Student: The target is a Sushi domain-containing protein from Boreoeutheria, with this sequence: MFNKSNNILFLDPKEKCGPPPAIDNGDMTTFPTSEYAPGSSVEYQCQSLYVLEGNKVITCRYGQWSEPPKCLDVCIVSEETMKKHNIQLGWSSKKKRYFQTRETVQFQCNSGYRRQTSQQTFRATCWDGKLTYPVCK

The binder is a nanobody that starts as: QVQLQESGGGLVQAGGSLRLSCKASGINFLYYVVTWYRQAPGKERELVALIIGSKKTYTVDSVKGRFTISRDNVQNTVYLEMNNLKPEDTAVYYCNAGNPRRGLDYWGQGTQVTVSS

Predicted starting complex, target first:
Amino acid sequence: MFNKSNNILFLDPKEKCGPPPAIDNGDMTTFPTSEYAPGSSVEYQCQSLYVLEGNKVITCRYGQWSEPPKCLDVCIVSEETMKKHNIQLGWSSKKKRYFQTRETVQFQCNSGYRRQTSQQTFRATCWDGKLTYPVCK
Amino acid sequence: QVQLQESGGGLVQAGGSLRLSCKASGINFLYYVVTWYRQAPGKERELVALIIGSKKTYTVDSVKGRFTISRDNVQNTVYLEMNNLKPEDTAVYYCNAGNPRRGLDYWGQGTQVTVSS
Repeated sequence: MFNKSNNILFLDPKEKCGPPPAIDNGDMTTFPTSEYAPGSSVEYQCQSLYVLEGNKVITCRYGQWSEPPKCLDVCIVSEETMKKHNIQLGWSSKKKRYFQTRETVQFQCNSGYRRQTSQQTFRATCWDGKLTYPVCK
Repeated sequence: QVQLQESGGGLVQAGGSLRLSCKASGINFLYYVVTWYRQAPGKERELVALIIGSKKTYTVDSVKGRFTISRDNVQNTVYLEMNNLKPEDTAVYYCNAGNPRRGLDYWGQGTQVTVSS
């Protein structure tokens, strides 16, 4: 019966890592190989408009990769929801329909409608593909 | 130098199908928002569909269920598959690649789609 102490085979500092994990909406900056020596590092980058969260570089230690980053999702403004809520984009005068995580989206009521949700909801923030829409009636 | 080349337009009967292509050189489409716009005579240009990164897509309500945007990363090409075409889909279709982080927009020359009744 083996002891679970760190000087036993459970923590082998020479153990190699397999291929680094894939991440959604991002890629490694280098071509992956099947094995990596201890101390090896790989770097990730996010695809357009996705926002990197976490460490872009991960390291192989004791046969394991450190935690890979996430590529936080883009918000696409729903025409259907805007029609349903009687709202339109405000200062987004460039008619853009997509926003990055942490980007603020301004809304205004359509002509002839009044705010039903608080004024603060008309300046919404995108987070990981999620956007809360104000309401006008 | 950045170039976007649209192809695949033409004349088609109502109910027919076309597949538009937008091939890029000088940029990698994975790092741009690629948008199909269309403009009918006397009308303002309107958004039709867009793709962000490898798989996030959006299509406007007027073409939802009929048009599909997709991409081929190896060919650096974005497609617009147009099914059940209607005369009101008649327009010049433009490919746009935008990157808000860099303030750069690139446009193709456009391809004509004409749908006869």

Where do they meet?

Tutor: The structures and binding outcomes here all come from computational prediction, not measurement. Numbering is sequential along each chain, with no antibody scheme. The site centres on a hydrophobic patch of target L49, V74, I76 and Y98, all touched by binder I52 in CDR2, with binder V33, L50 and P100 alongside. CDR1 meets the target stretch from Q45 to S48. Binder K56 forms a salt bridge with target D73, and binder Y58 lies against target I76 and E79.

Student: What does R101Y, in CDR3, do?

Tutor: It is predicted to strengthen binding. The arginine hydrogen-bonds to the backbone of target Y50. The tyrosine instead rests against target L49, Q100 and E103 and hydrogen-bonds to E103, while binder P100 loses touch with L49. A ring with a polar tip probably suits this border between greasy and polar surface. The variant becomes the incumbent, the best design so far, on which further substitutions are made.

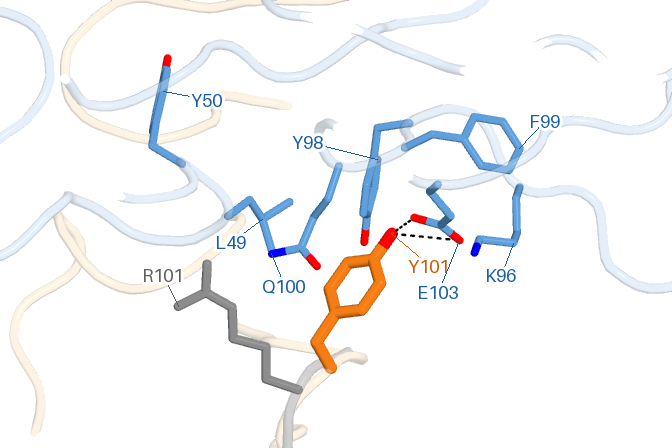
R101Y is shown near target L49, Y50, Q100 and E103, with the old side chain gray, the new one orange and target residues blue. Dashes in these pictures mark polar contacts in a single prediction; the text follows the consensus of the predictions, so the two can differ.

Student: What about G98D with P100D, in the same loop?

Tutor: The modelled interaction gets weaker. Binder D98 adds a hydrogen bond to target Y98, where glycine has no steady contact. Binder D100 keeps proline's contact with that tyrosine, adding a backbone hydrogen bond to it and a salt bridge to target K96. However, binder L50 leaves target Y98, and binder D61 comes near the like-charged target E80. Such costs may outweigh the new bonds.

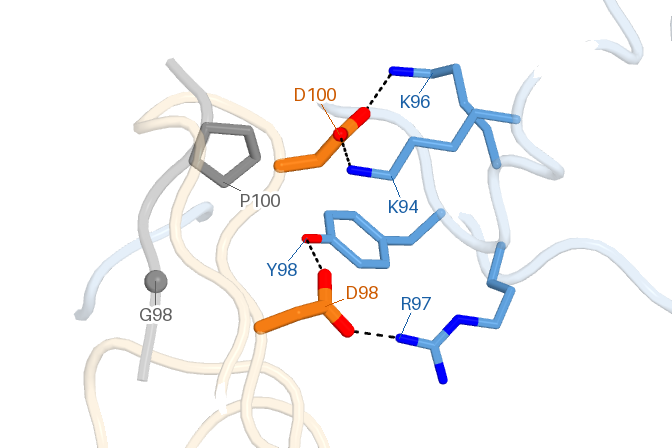
G98D and P100D are shown with target K94, K96, R97 and Y98.

Student: And P100D alone?

Tutor: That variant is a poorer predicted binder. A hydrogen bond to target Y98 replaces proline's packing against it, which may not repay the loss of a rigid, nonpolar ring in this version of the loop.

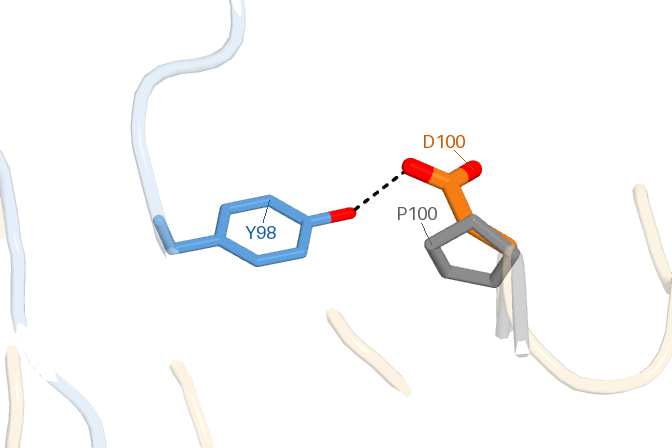
P100D is shown beside target Y98.

Student: How does the neighbouring N99R fare?

Tutor: It is predicted to bind worse. The asparagine only grazes target S48 and L49, and the arginine finds no steady partner. So small a change in contacts does little to explain the result.

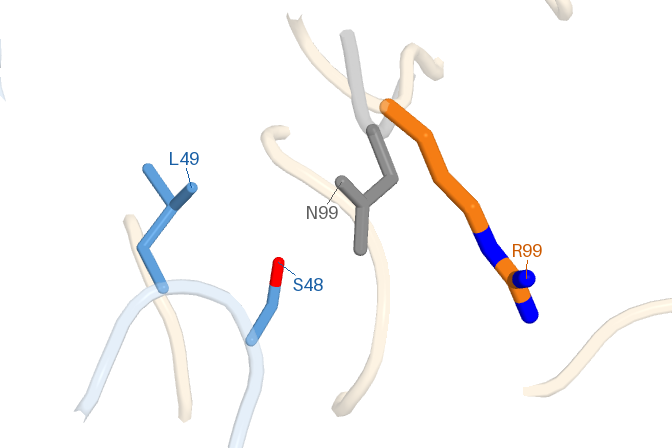
N99R is shown with target S48 and L49.

Student: Suppose N28K, in CDR1, accompanies P100D?

Tutor: The pair is predicted to weaken binding. Binder position 28 has no lasting contact as either residue. Binder D100 both touches and hydrogen-bonds to target Y98, and binder Y101 reaches that ring too, so a richer set of contacts need not mean a better prediction.

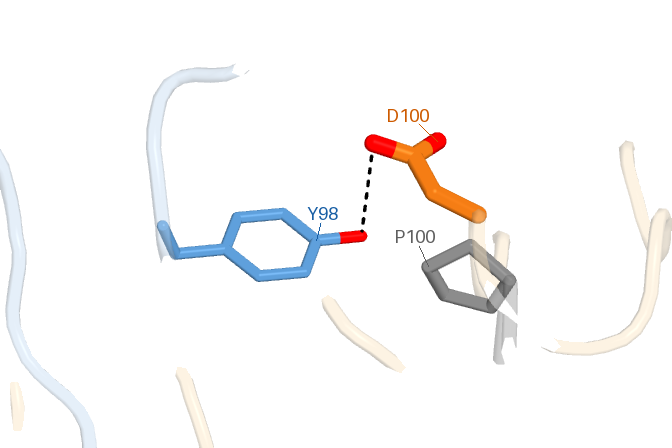
The P100D substitution of this variant appears beside target Y98.

Student: What if F29L, in CDR1, joins G98D and P100D?

Tutor: This is expected to be a far weaker binder. Neither residue at binder position 29 engages the target. Binder D98 hydrogen-bonds to target Y98, but D100 hardly reaches it. Binder L50 and I52 also lose their respective contacts with target Y98 and L49, suggesting a loosened hydrophobic centre.

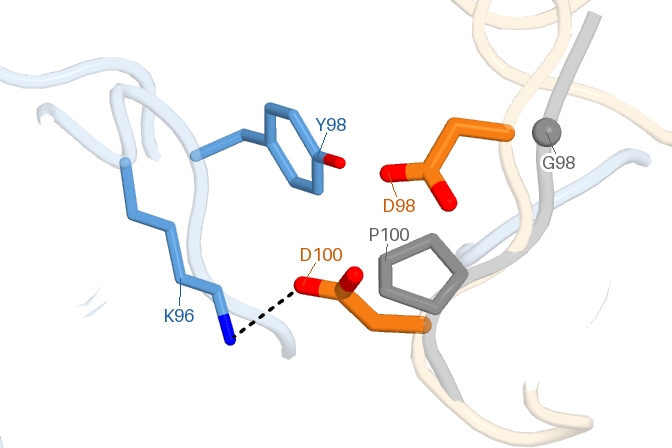
G98D and P100D appear with target K96 and Y98.

Student: What does N28K do by itself?

Tutor: Predicted binding is essentially unchanged, which fits a position with no steady target contact before or after. The incumbent still carries only R101Y.

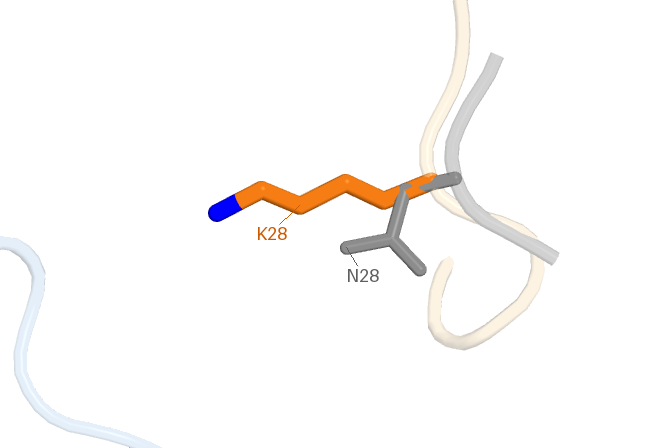
N28K is shown with no target residue near enough to draw.

Student: How about V33L in CDR1, with I52L and Y58L in CDR2?

Tutor: The variant is predicted to bind far worse. In the incumbent, V33 and I52 cover the hydrophobic patch, while Y58 touches target I76, E79 and R97. The variant cannot be placed reliably, so its contacts are unknown. Leucine is hydrophobic too, so shape may matter here, though no single substitution can be blamed.

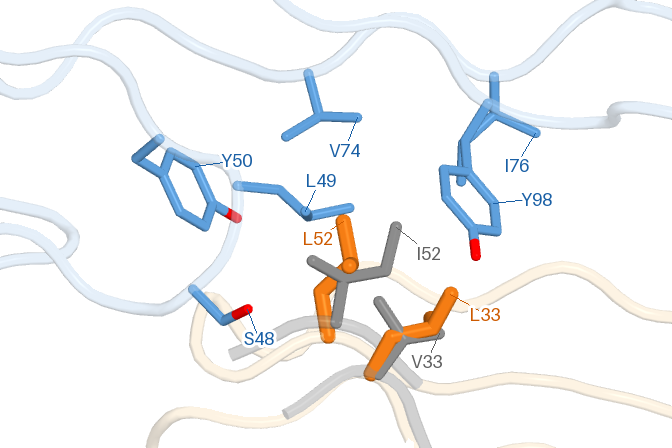
V33L and I52L are laid onto the earlier design's pose, near target L49, V74, I76 and Y98.

Student: And L50N and Y58M in CDR2, with Y101A in CDR3?

Tutor: The modelled interaction gets much weaker, again with no trustworthy arrangement of the complex. The substitutions remove a leucine that touches target Y98 and two tyrosines that both pack and hydrogen-bond. Losing these together plausibly leaves too little to hold the nanobody in place.

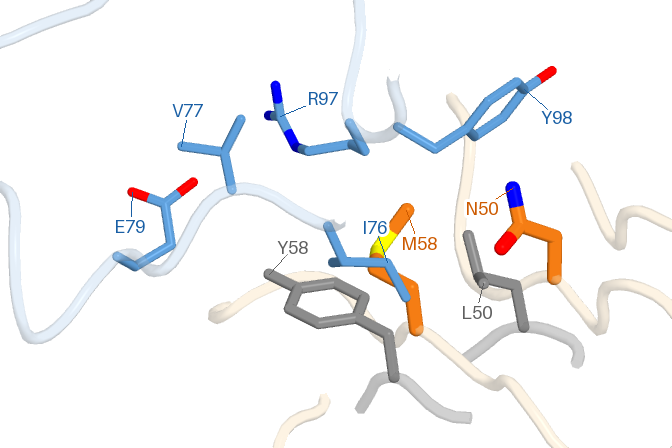
L50N and Y58M are shown with target I76, E79, R97 and Y98.

Student: What happens with L30S in CDR1 and S54D in CDR2?

Tutor: They make a poorer predicted binder. Binder L30 leans on target Q47, whereas S30 has a backbone-to-backbone hydrogen bond with target S48. Binder D54 keeps serine's backbone hydrogen bond to target Q47 and adds another bond to it. The lost packing or the cost of partly burying a charge could be responsible.

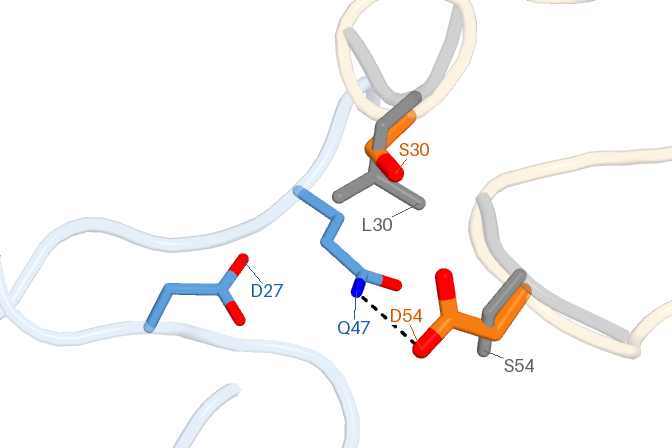
L30S and S54D are shown with target D27 and Q47.

Student: What about Y32W, Y58D and Y101F, one in each CDR?

Tutor: Together they are predicted to weaken binding greatly. Binder position 32 just brushes target S48 either way. Binder D58 still touches target I76 and forms a salt bridge with target R97, but loses tyrosine's hydrogen bond to target E79. Binder F101 stays against target L49 and Q100 but lacks the hydroxyl that bonds to E103. Those tyrosine bonds may matter, although neither is tested alone.

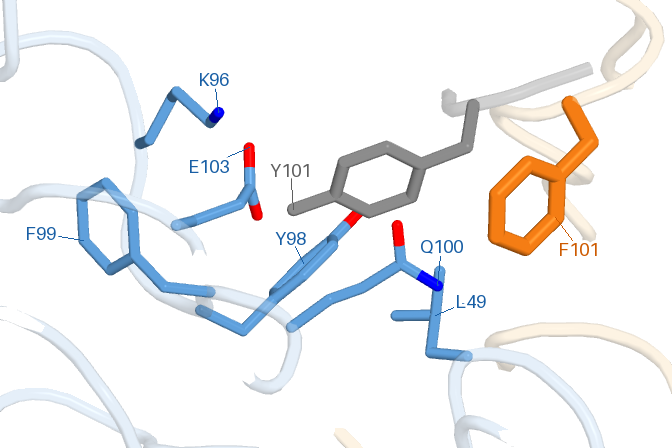
Y101F is shown among target L49, Y98, Q100 and E103.

Student: And F29L in CDR1 with R102L in CDR3?

Tutor: This variant is expected to be a stronger binder. Neither position has a steady target contact before or after, but binder Y101 gains contact with target K96 and a hydrogen bond to the backbone of target Q100. The effect may be indirect, through how the loops settle, and cannot be assigned to either substitution. The incumbent now carries F29L, R101Y and R102L.

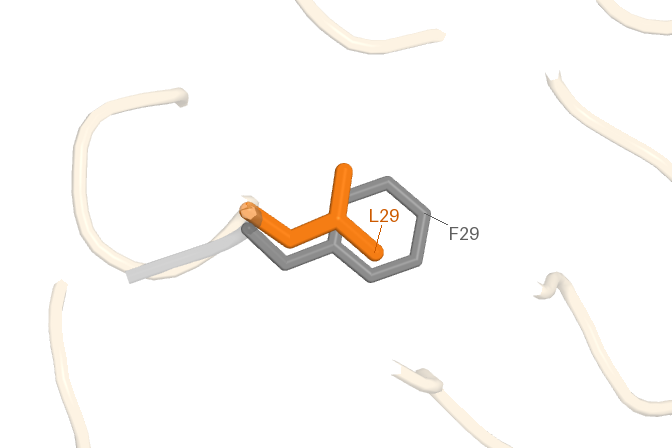
F29L is shown with no target residue close enough to draw.

Student: What does I52F do in CDR2?

Tutor: It is predicted to bind worse. Phenylalanine touches the same target residues as isoleucine: L49, V74, I76 and Y98. Around it, binder G53 gains a backbone hydrogen bond to target S48, but binder Y31 loses its own, and binder Y58 parts from target E79. The larger ring seems to shift its neighbours.

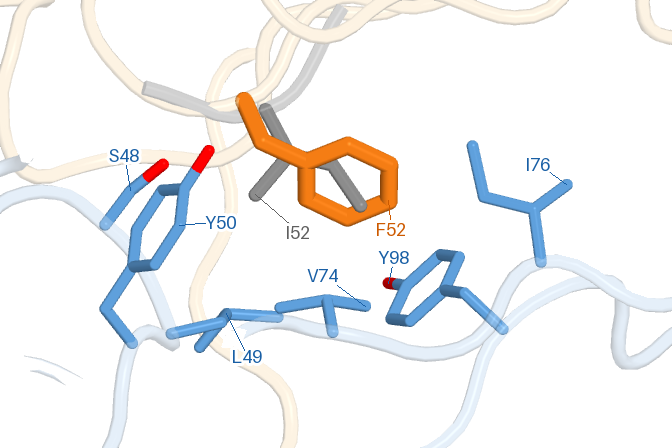
I52F is shown with target L49, V74, I76 and Y98.

Student: How do N28K and G98D fare together?

Tutor: The modelled interaction gets weaker. Binder K28 makes no steady contact, and D98 again adds a hydrogen bond to target Y98. Meanwhile binder Y101 loses its contact with target K96 and its bond to the Q100 backbone, and binder Y31 loses a hydrogen bond to target Q45. The trade appears unfavorable.

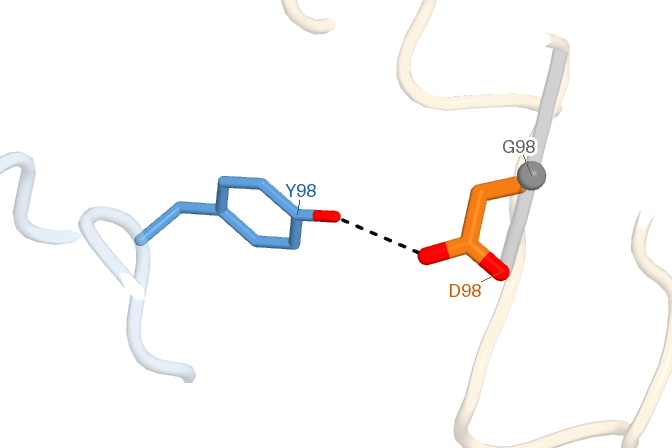
G98D is shown beside target Y98.

Student: What about L30Y with S54M?

Tutor: That is a poorer predicted binder. Binder L30 packs against target Q47 and S54 makes a backbone hydrogen bond to it, whereas both replacements merely skim the surface. Binder Y31 also loses hydrogen bonds to target D27 and Q45. This polar edge may accommodate bulky side chains badly.

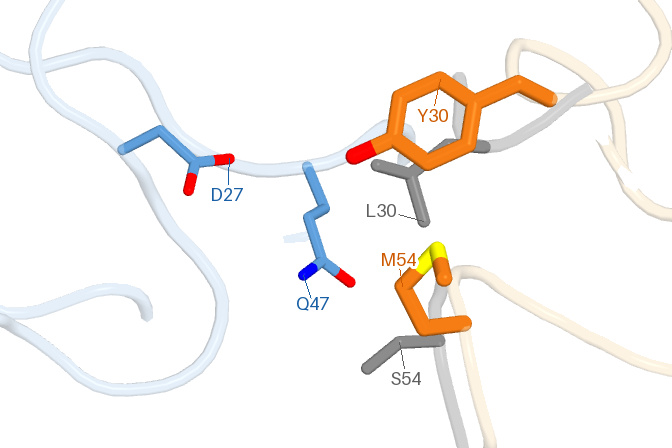
L30Y and S54M are shown with target D27 and Q47.

Student: And L30E in CDR1, with G98D and P100D in CDR3?

Tutor: The combination is predicted to bind better, and it becomes the incumbent. Binder E30 gives up leucine's packing against target Q47 and only grazes S48. Binder D98, unlike glycine, packs against and hydrogen-bonds to target Y98. Binder D100 keeps proline's contact with that ring, adding a backbone hydrogen bond to it and a salt bridge to target K96. Binder Y58 also gains contact with target S78 and a hydrogen bond to E80.

Acidic side chains plausibly suit this basic target loop, yet the same aspartates are predicted to weaken binding when added to R101Y alone. This variant differs from that one by F29L, L30E and R102L, and the contacts do not settle what reverses the outcome.

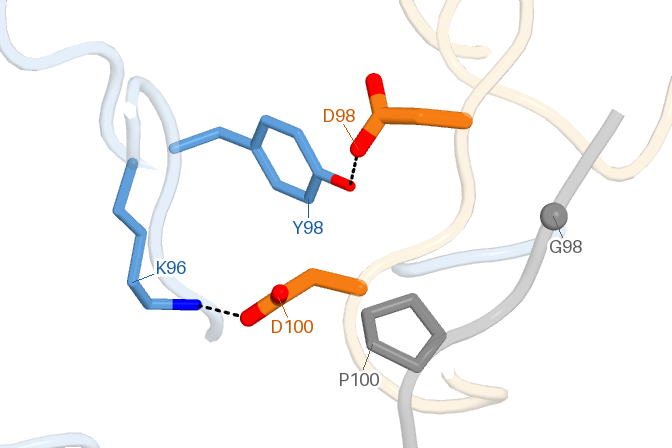
G98D and P100D are shown next to target K96 and Y98.

Student: What does G53Q, in CDR2, do?

Tutor: It is expected to give a much weaker binder. The glycine lies just within reach of target Q47 and Y50, and glutamine only brushes S48. Binder Y31 loses its packing and backbone hydrogen bond with target S48, and binder S54 loses a hydrogen bond to target Q47. Glycine's small size or backbone freedom probably lets these loops sit close.

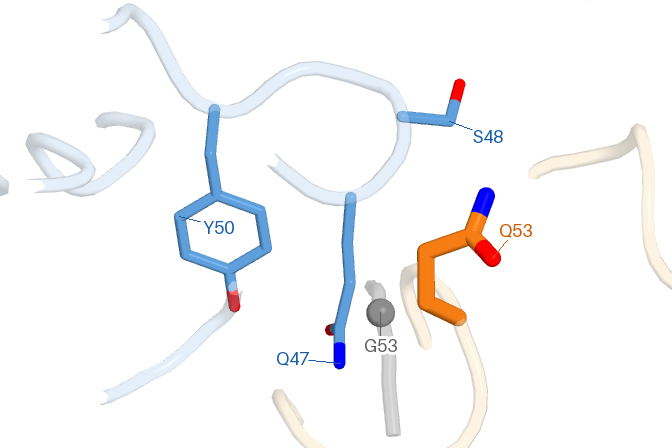
G53Q is shown with target Q47, S48 and Y50.

Student: Which design is best overall?

Tutor: The incumbent with F29L, L30E, G98D, P100D, R101Y and R102L. It is predicted to bind far better than the starting nanobody, with a confidently modelled interface. Its sequence is: QVQLQESGGGLVQAGGSLRLSCKASGINLEYYVVTWYRQAPGKERELVALIIGSKKTYTVDSVKGRFTISRDNVQNTVYLEMNNLKPEDTAVYYCNADNDYLGLDYWGQGTQVTVSS

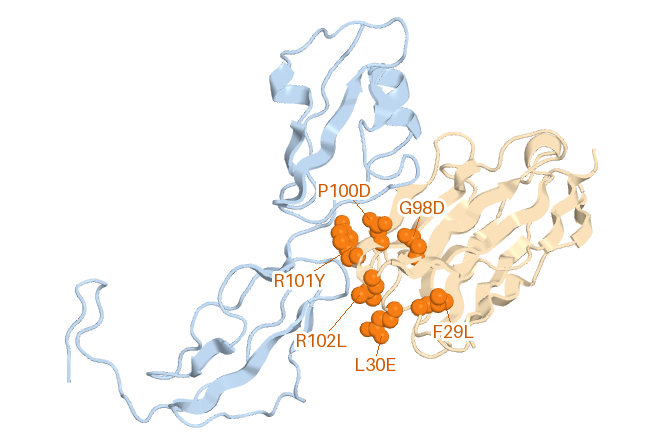
The whole final complex is shown with the target pale blue, the binder pale orange and side chains that differ from the start as orange spheres.

Student: So what does this target want from a binder?

Tutor: The predictions favor a closely fitted hydrophobic centre, with binder I52 against target L49, V74, I76 and Y98, and binder V33 against Y98. Beside it, the best design keeps K56 paired with target D73, and Y58 packed against target I76 and hydrogen-bonded to a nearby glutamate. Binder Y31 and S54 hold target S48 and Q47, with glycine favored over glutamine at binder position 53.

In CDR3, the clearest preference is tyrosine at 101, offering a ring to target L49 and a hydroxyl to target E103. Aspartates at binder positions 98 and 100 engage target Y98 and K96, but are favored only in the variant that also has L29, E30 and L102.

The predictions argue against extra bulk at binder positions 52 and 53, and against replacing several packing residues at once. They also caution against adding a hydrogen bond or salt bridge at the expense of the packing around it.